A glutamine stood on a helix of the small peptidoglycan-associated lipoprotein from Paenibacillus, ringed by the loops of an antibody Fv. Every structure and effect described here came from comparing computed complexes, and none was measured.

Target: MRKLLLLALLVTLITGCSSNDREKAIDYLVKNQTNDVTVIVFGDKPSERSYIIDLQKNLQYINENLRTDNPIANVSYIDVSEKQQYNLEEIFKIQTYPHIIVFEKNQIVLEAQTPDEIVRFYEKEK

Starting Fv: VH: EVQLVESGGGLVQPKGSLKLSCAASGFTFSDYDMNWVRQAPGKGLEWVARIYSKKKSYVTYYADSVKDRFTISRDDSQSMLYLQMNNLKTEDTAMYYCVRDRFDYWGQGTSVTVSS VL: DIQMTQSPASLSASVGETVTITCRASGNVLIGLAWFQQKQGKSPQLLVYNIKTLEDGVPSRFSGSGSGTQYSLKINSLQPEDFGSYYCQHGGYKSTTFGGGTKLEIK

Numbering runs sequentially along each chain. The glutamine, target Q56, was hydrogen-bonded to the backbone of light-chain V29, I31, G32 and G91. Beside it, target K57 formed salt bridges with heavy-chain D33 and D101, while target R49 paired with heavy-chain D104 and light-chain E55. This Fv served as the working design until a variant surpassed it.

The first mutation was heavy-chain R102→A, in CDR-H3, where the arginine lay against target R49, S50 and I53. It left predicted affinity about the same. Alanine kept only the R49 contact, but light-chain L46 also reached that residue, and new hydrogen bonds elsewhere may have offset the loss.

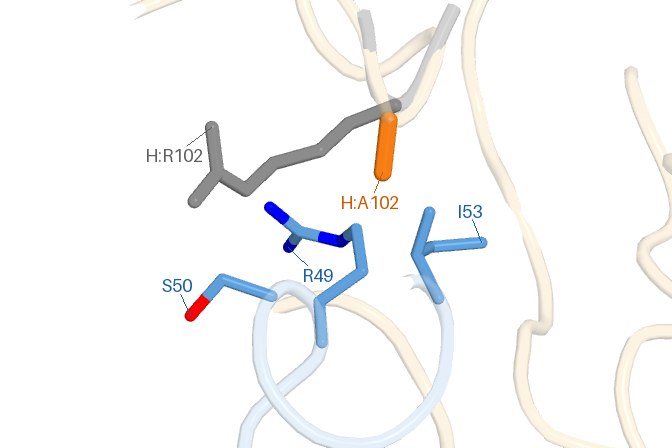
Heavy-chain R102→A beside target R49, S50 and I53, with the old side chain gray, the new one orange and the target blue. These views use one predicted model apiece and draw its polar contacts as dashes; some don't hold up in repeat predictions, and the text doesn't count them.

Heavy-chain D104→E lengthened the CDR-H3 acid that paired with target R49. Under this mutation, predicted affinity fell steeply. The complex could no longer be placed reliably. Since the charge was conserved, the extra methylene may have disturbed the local geometry.

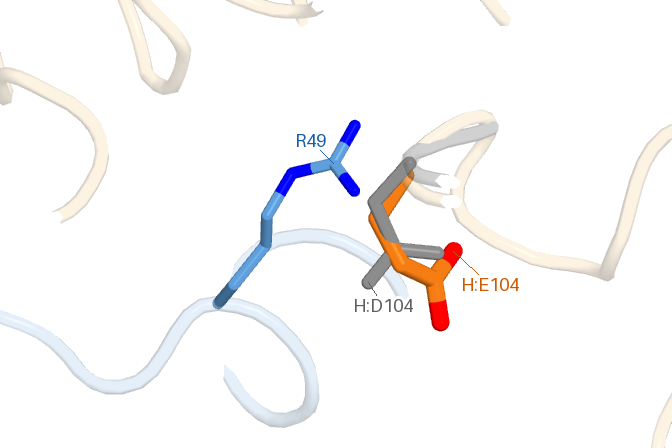
Heavy-chain D104→E near target R49.

Light-chain Y93→R replaced a CDR-L3 ring that rested on target K57, Q60, Y61 and E64 and hydrogen-bonded to N65. It was predicted to be strongly unfavorable for binding. No dependable pose emerged, suggesting that arginine alone could not replace the ring's broad support.

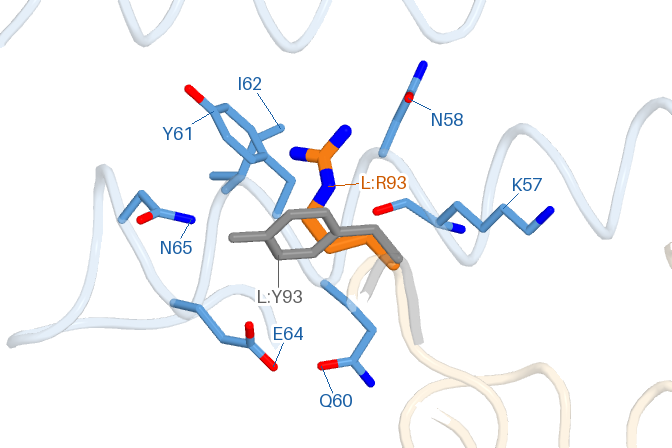
Light-chain Y93→R, laid onto the earlier pose, among target K57, Q60, Y61, E64 and N65.

Light-chain T53→E added a charge in CDR-L2, at a residue with no lasting target contact. This greatly weakened predicted affinity. The pose became uncertain, for reasons the contacts did not reveal.

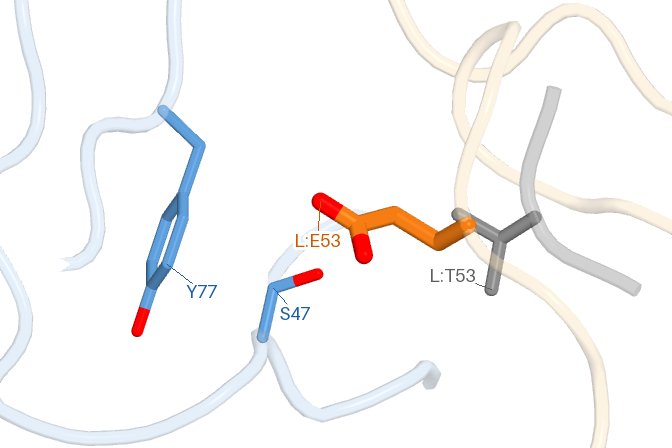
Light-chain T53→E near target S47 and Y77.

Heavy-chain R102→A/light-chain Y93→R combined removal of the arginine beside target R49 with replacement of the ring along Q60 and Y61. Together they lowered predicted affinity, though less than Y93→R alone. Light-chain R93 touched target K57 and Y61 and hydrogen-bonded to N58, but made no salt bridge with E64, which perhaps left the ring's loss unpaid.

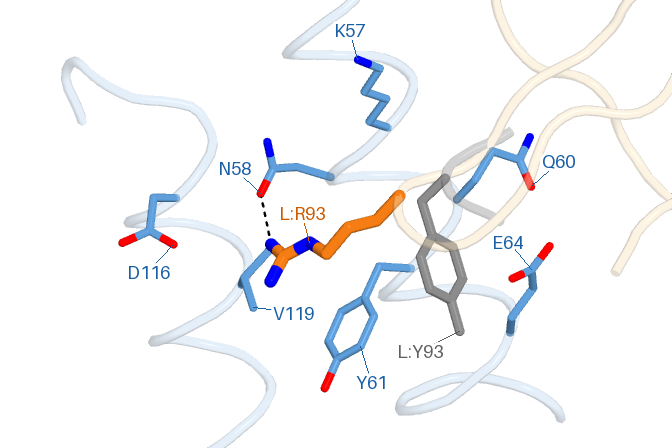
Light-chain Y93→R beside target K57, N58, Q60, Y61 and E64.

Light-chain N50→R/T53→E altered the CDR-L2 asparagine resting on target I52 and the uninvolved threonine nearby. Computed affinity dropped sharply, and no trustworthy pose remained. T53→E had done as much alone, so the arginine's effect could not be judged beyond its failure to rescue it.

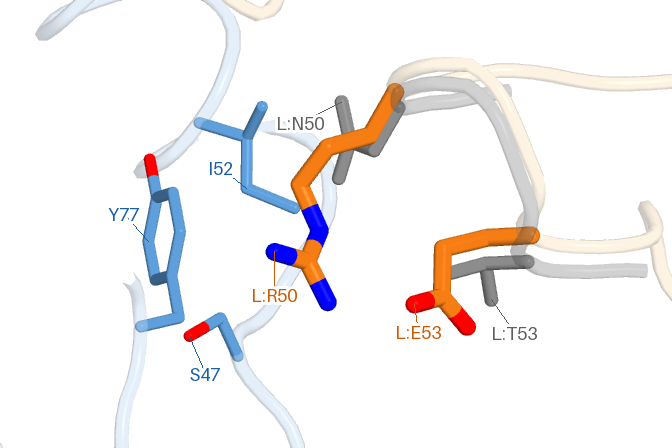
Light-chain N50→R/T53→E near target S47, I52 and Y77.

Light-chain G91→Y/Y93→R changed a glycine that met target Q56 through its backbone, along with the tyrosine spanning K57 to N65. The pair was favorable for predicted binding and became the working design. Light-chain Y91 kept the backbone bond and laid its ring against target I53 and K57. Light-chain R93 now formed a salt bridge with target E64, bonded through its backbone to Q60 and touched K57 and Y61. Because Y93→R alone had fared poorly, the new ring probably supplied support that let arginine work, although G91→Y was never tried separately.

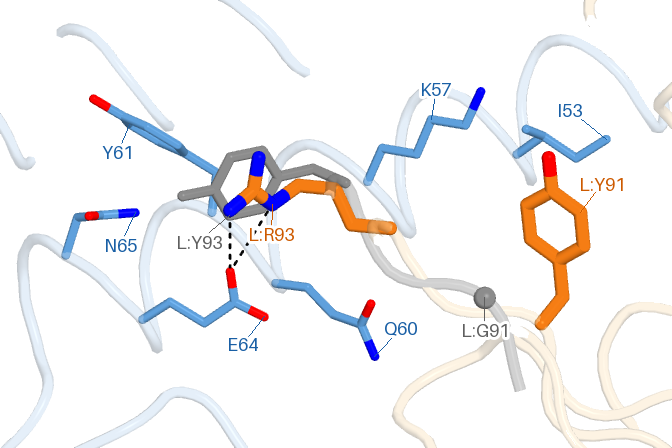
Light-chain G91→Y/Y93→R beside target I53, K57, Q60, Y61 and E64.

Heavy-chain D101→E/light-chain N50→R changed a CDR-H3 acid that, in this model, only grazed target I53 and K57, and the asparagine on I52. Predicted affinity was much weakened. The Fv adopted a different pose, with heavy-chain E101 pairing with target K126, and light-chain R50 with D116 and E123, close to the like charge of R120. Arginine may have suited that acidic patch better than the nonpolar I52.

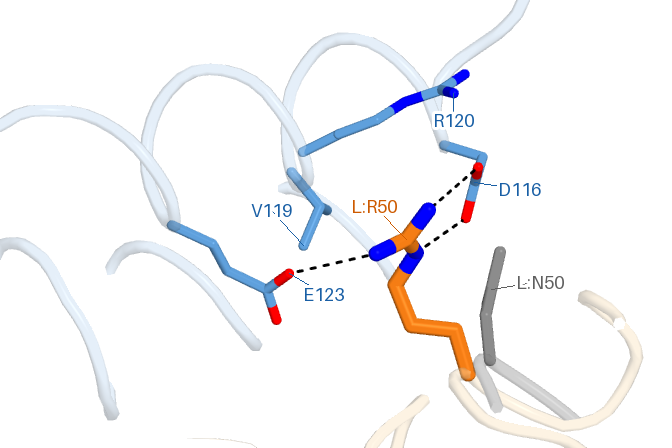
Light-chain N50→R near target D116, V119, R120 and E123, with the earlier binder laid onto the variant's pose.

Heavy-chain R102→A was tried again in the working design, where the arginine still covered target R49, S50 and I53. This time it raised predicted affinity and was carried forward. Alanine touched both R49 and I53, and heavy-chain D104 gained packing against R49. Removing a bulky positive residue beside another plausibly helped, but the earlier neutral result showed that the benefit depended on context.

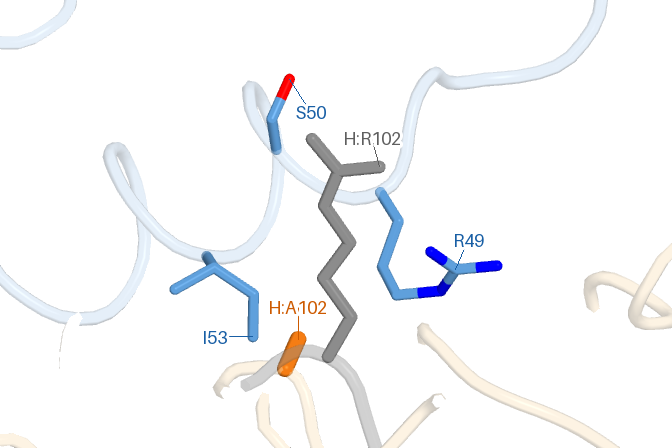
Heavy-chain R102→A beside target R49, S50 and I53.

Heavy-chain D101→E/light-chain Y49→N changed an acid now paired with target K57 and a framework tyrosine that lay on R49 and bonded to the S47 backbone. Modelled affinity moved upward, and both mutations entered the working design. Heavy-chain E101 kept the salt bridge. Light-chain N49 kept the tyrosine's contacts and added a hydrogen bond to target R49, as did light-chain Q89, while light-chain T53 reached target P46. The smaller amide may have let R49 settle among polar partners, though neither mutation was isolated.

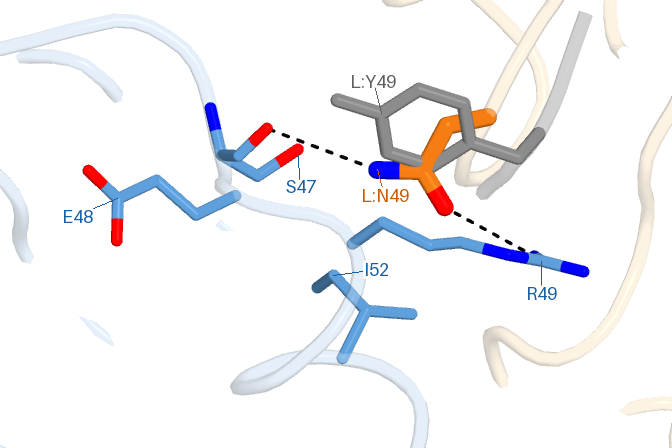
Light-chain Y49→N near target S47, E48, R49 and I52.

Light-chain L30→V/Y91→F shortened the CDR-L1 leucine on target A73 and removed the hydroxyl from the ring on I53 and K57. This was highly unfavorable for predicted binding. Phenylalanine preserved the ring's contacts, but valine touched target V75 instead. Light-chain N28 lost its bond to the target A73 backbone, and light-chain V29 and G32 lost theirs to Q56. A displaced CDR-L1 was a likely cause, though either mutation could have contributed.

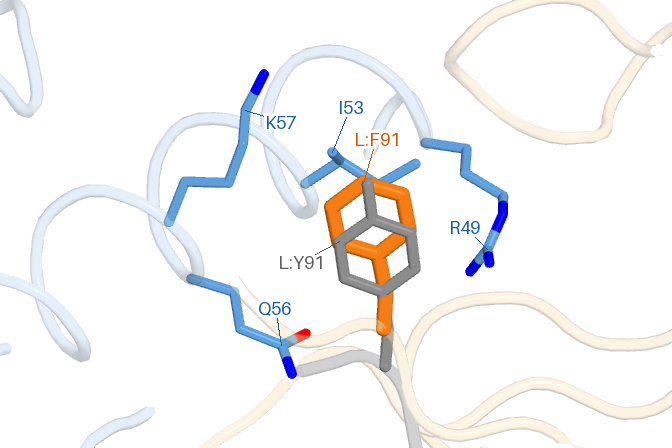
Light-chain Y91→F near target R49, I53, Q56 and K57.

Light-chain N28→L/R93→A removed the amide bonded to the target A73 backbone and the arginine paired with E64. Expected affinity weakened severely. Leucine merely rested on A73, alanine no longer reached Y61, and light-chain N49 lost its hydrogen bonds. Light-chain K94 took up target E64, apparently too little to offset the lost polar contacts.

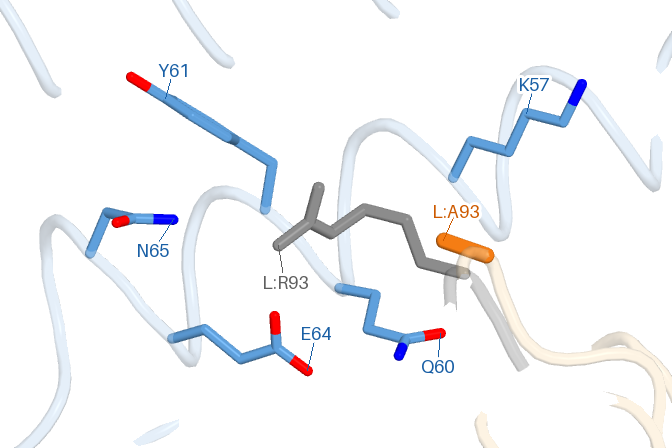
Light-chain R93→A near target K57, Q60, Y61, E64 and N65.

Light-chain R93→Y restored the original residue in place of the arginine spanning target K57, Q60, Y61 and E64. It lowered predicted affinity greatly. Tyrosine touched only K57 and Q60, without the salt bridge or backbone bond, and distant contacts with target A73 and S47 lapsed. The best residue here evidently depended on its neighbors, possibly light-chain Y91 above all.

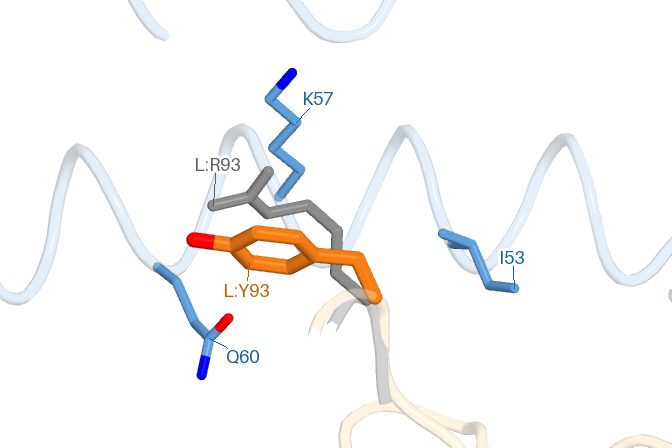
Light-chain R93→Y near target I53, K57 and Q60, with the earlier binder laid onto the variant's pose.

Light-chain N49→Y/T53→S changed the amide bonded to target S47 and R49, and the threonine now touching P46 and bonded to S47. Computed affinity declined. Tyrosine lay on R49 without hydrogen bonds, and serine scarcely reached S47. Target R49 gained salt bridges with heavy-chain D104 and light-chain E55 but lost heavy-chain A102's backbone bond and light-chain L46's packing, seemingly a poor exchange.

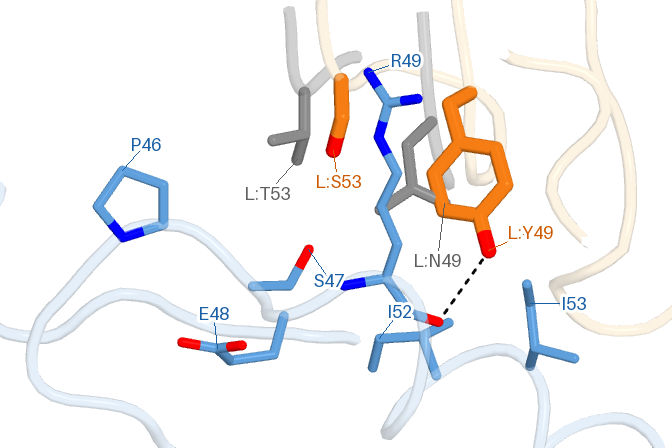
Light-chain N49→Y/T53→S near target P46, S47, R49 and I52.

Light-chain N49→D/N50→L placed an acid at the amide holding target S47 and R49, and a leucine at the one touching I52. The pair was predicted to be very unfavorable. Aspartate formed a salt bridge with R49 and leucine reached I52 and Y77, yet light-chain positions 49 and 53 both lost their bonds to target S47. Those bonds may have mattered more than the attractive new contacts.

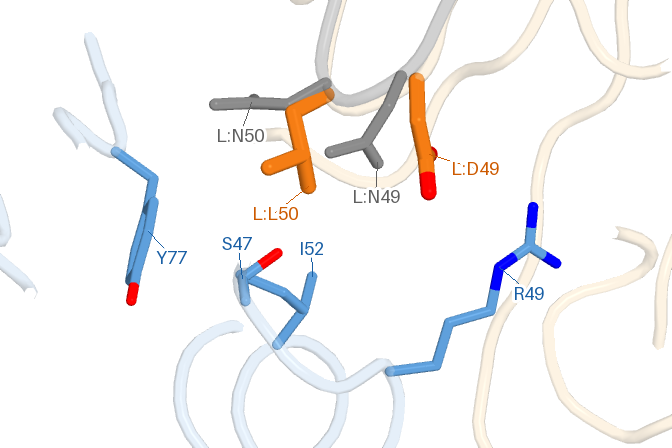
Light-chain N49→D/N50→L near target S47, R49, I52 and Y77, with the earlier binder laid onto the variant's pose.

Heavy-chain D33→Y/light-chain V29→R replaced a CDR-H1 acid paired with target K57 and a CDR-L1 valine whose backbone held Q56. Predicted affinity suffered heavily, and the Fv found no reliable placement. Loss of the charge or distortion of the light-chain loop could each have been responsible.

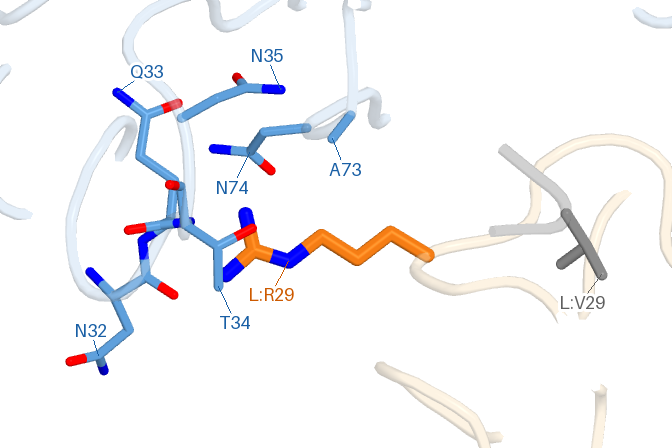
Light-chain V29→R, laid onto the earlier pose, near target N32, Q33, T34, N35, A73 and N74.

Light-chain N49→Y/T53→E again changed the two residues engaging target P46, S47 and R49. It lowered predicted affinity. Glutamate hydrogen-bonded to S47, so it could be accommodated here, but tyrosine only packed against R49, which again lost its contacts with heavy-chain A102's backbone and light-chain L46. The same losses in both variants that restored tyrosine pointed to a preference for asparagine.

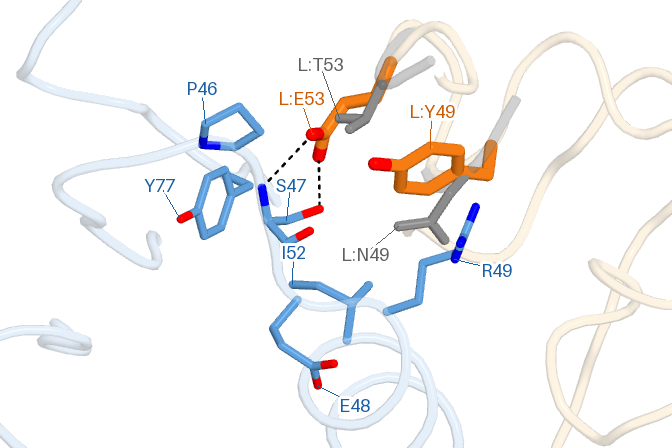
Light-chain N49→Y/T53→E near target P46, S47, R49, I52 and Y77.

The best design overall carried heavy-chain D101→E/R102→A and light-chain Y49→N/G91→Y/Y93→R. Its interface was modelled with confidence, and it was predicted to bind far better than the starting Fv.

Final Fv: VH: EVQLVESGGGLVQPKGSLKLSCAASGFTFSDYDMNWVRQAPGKGLEWVARIYSKKKSYVTYYADSVKDRFTISRDDSQSMLYLQMNNLKTEDTAMYYCVREAFDYWGQGTSVTVSS VL: DIQMTQSPASLSASVGETVTITCRASGNVLIGLAWFQQKQGKSPQLLVNNIKTLEDGVPSRFSGSGSGTQYSLKINSLQPEDFGSYYCQHYGRKSTTFGGGTKLEIK

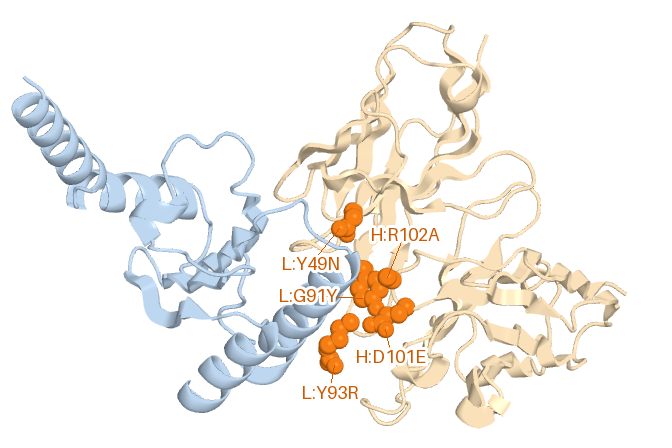
The final complex, with the target pale blue, the binder pale orange and the side chains that differ from the start as orange spheres.

The predictions favored a binder that held target Q56 with light-chain backbone groups, supported by N28 and L30 at target A73 and by I31 on the nonpolar patch of I52, L55 and V75. Target K57 was best served by acids at heavy-chain 33 and 101, with an aromatic ring at light-chain 91 covering it and I53. Alongside that ring, arginine at light-chain 93 was preferred for reaching target E64. Around target R49 and S47, the models favored compact, neutral side chains: alanine at heavy-chain 102, asparagine at light-chain 49 and threonine at light-chain 53. They argued against lengthening heavy-chain D104, adding charges at light-chain 49, 50 or 53, disturbing CDR-L1, and accepting a new salt bridge at the expense of established hydrogen bonds.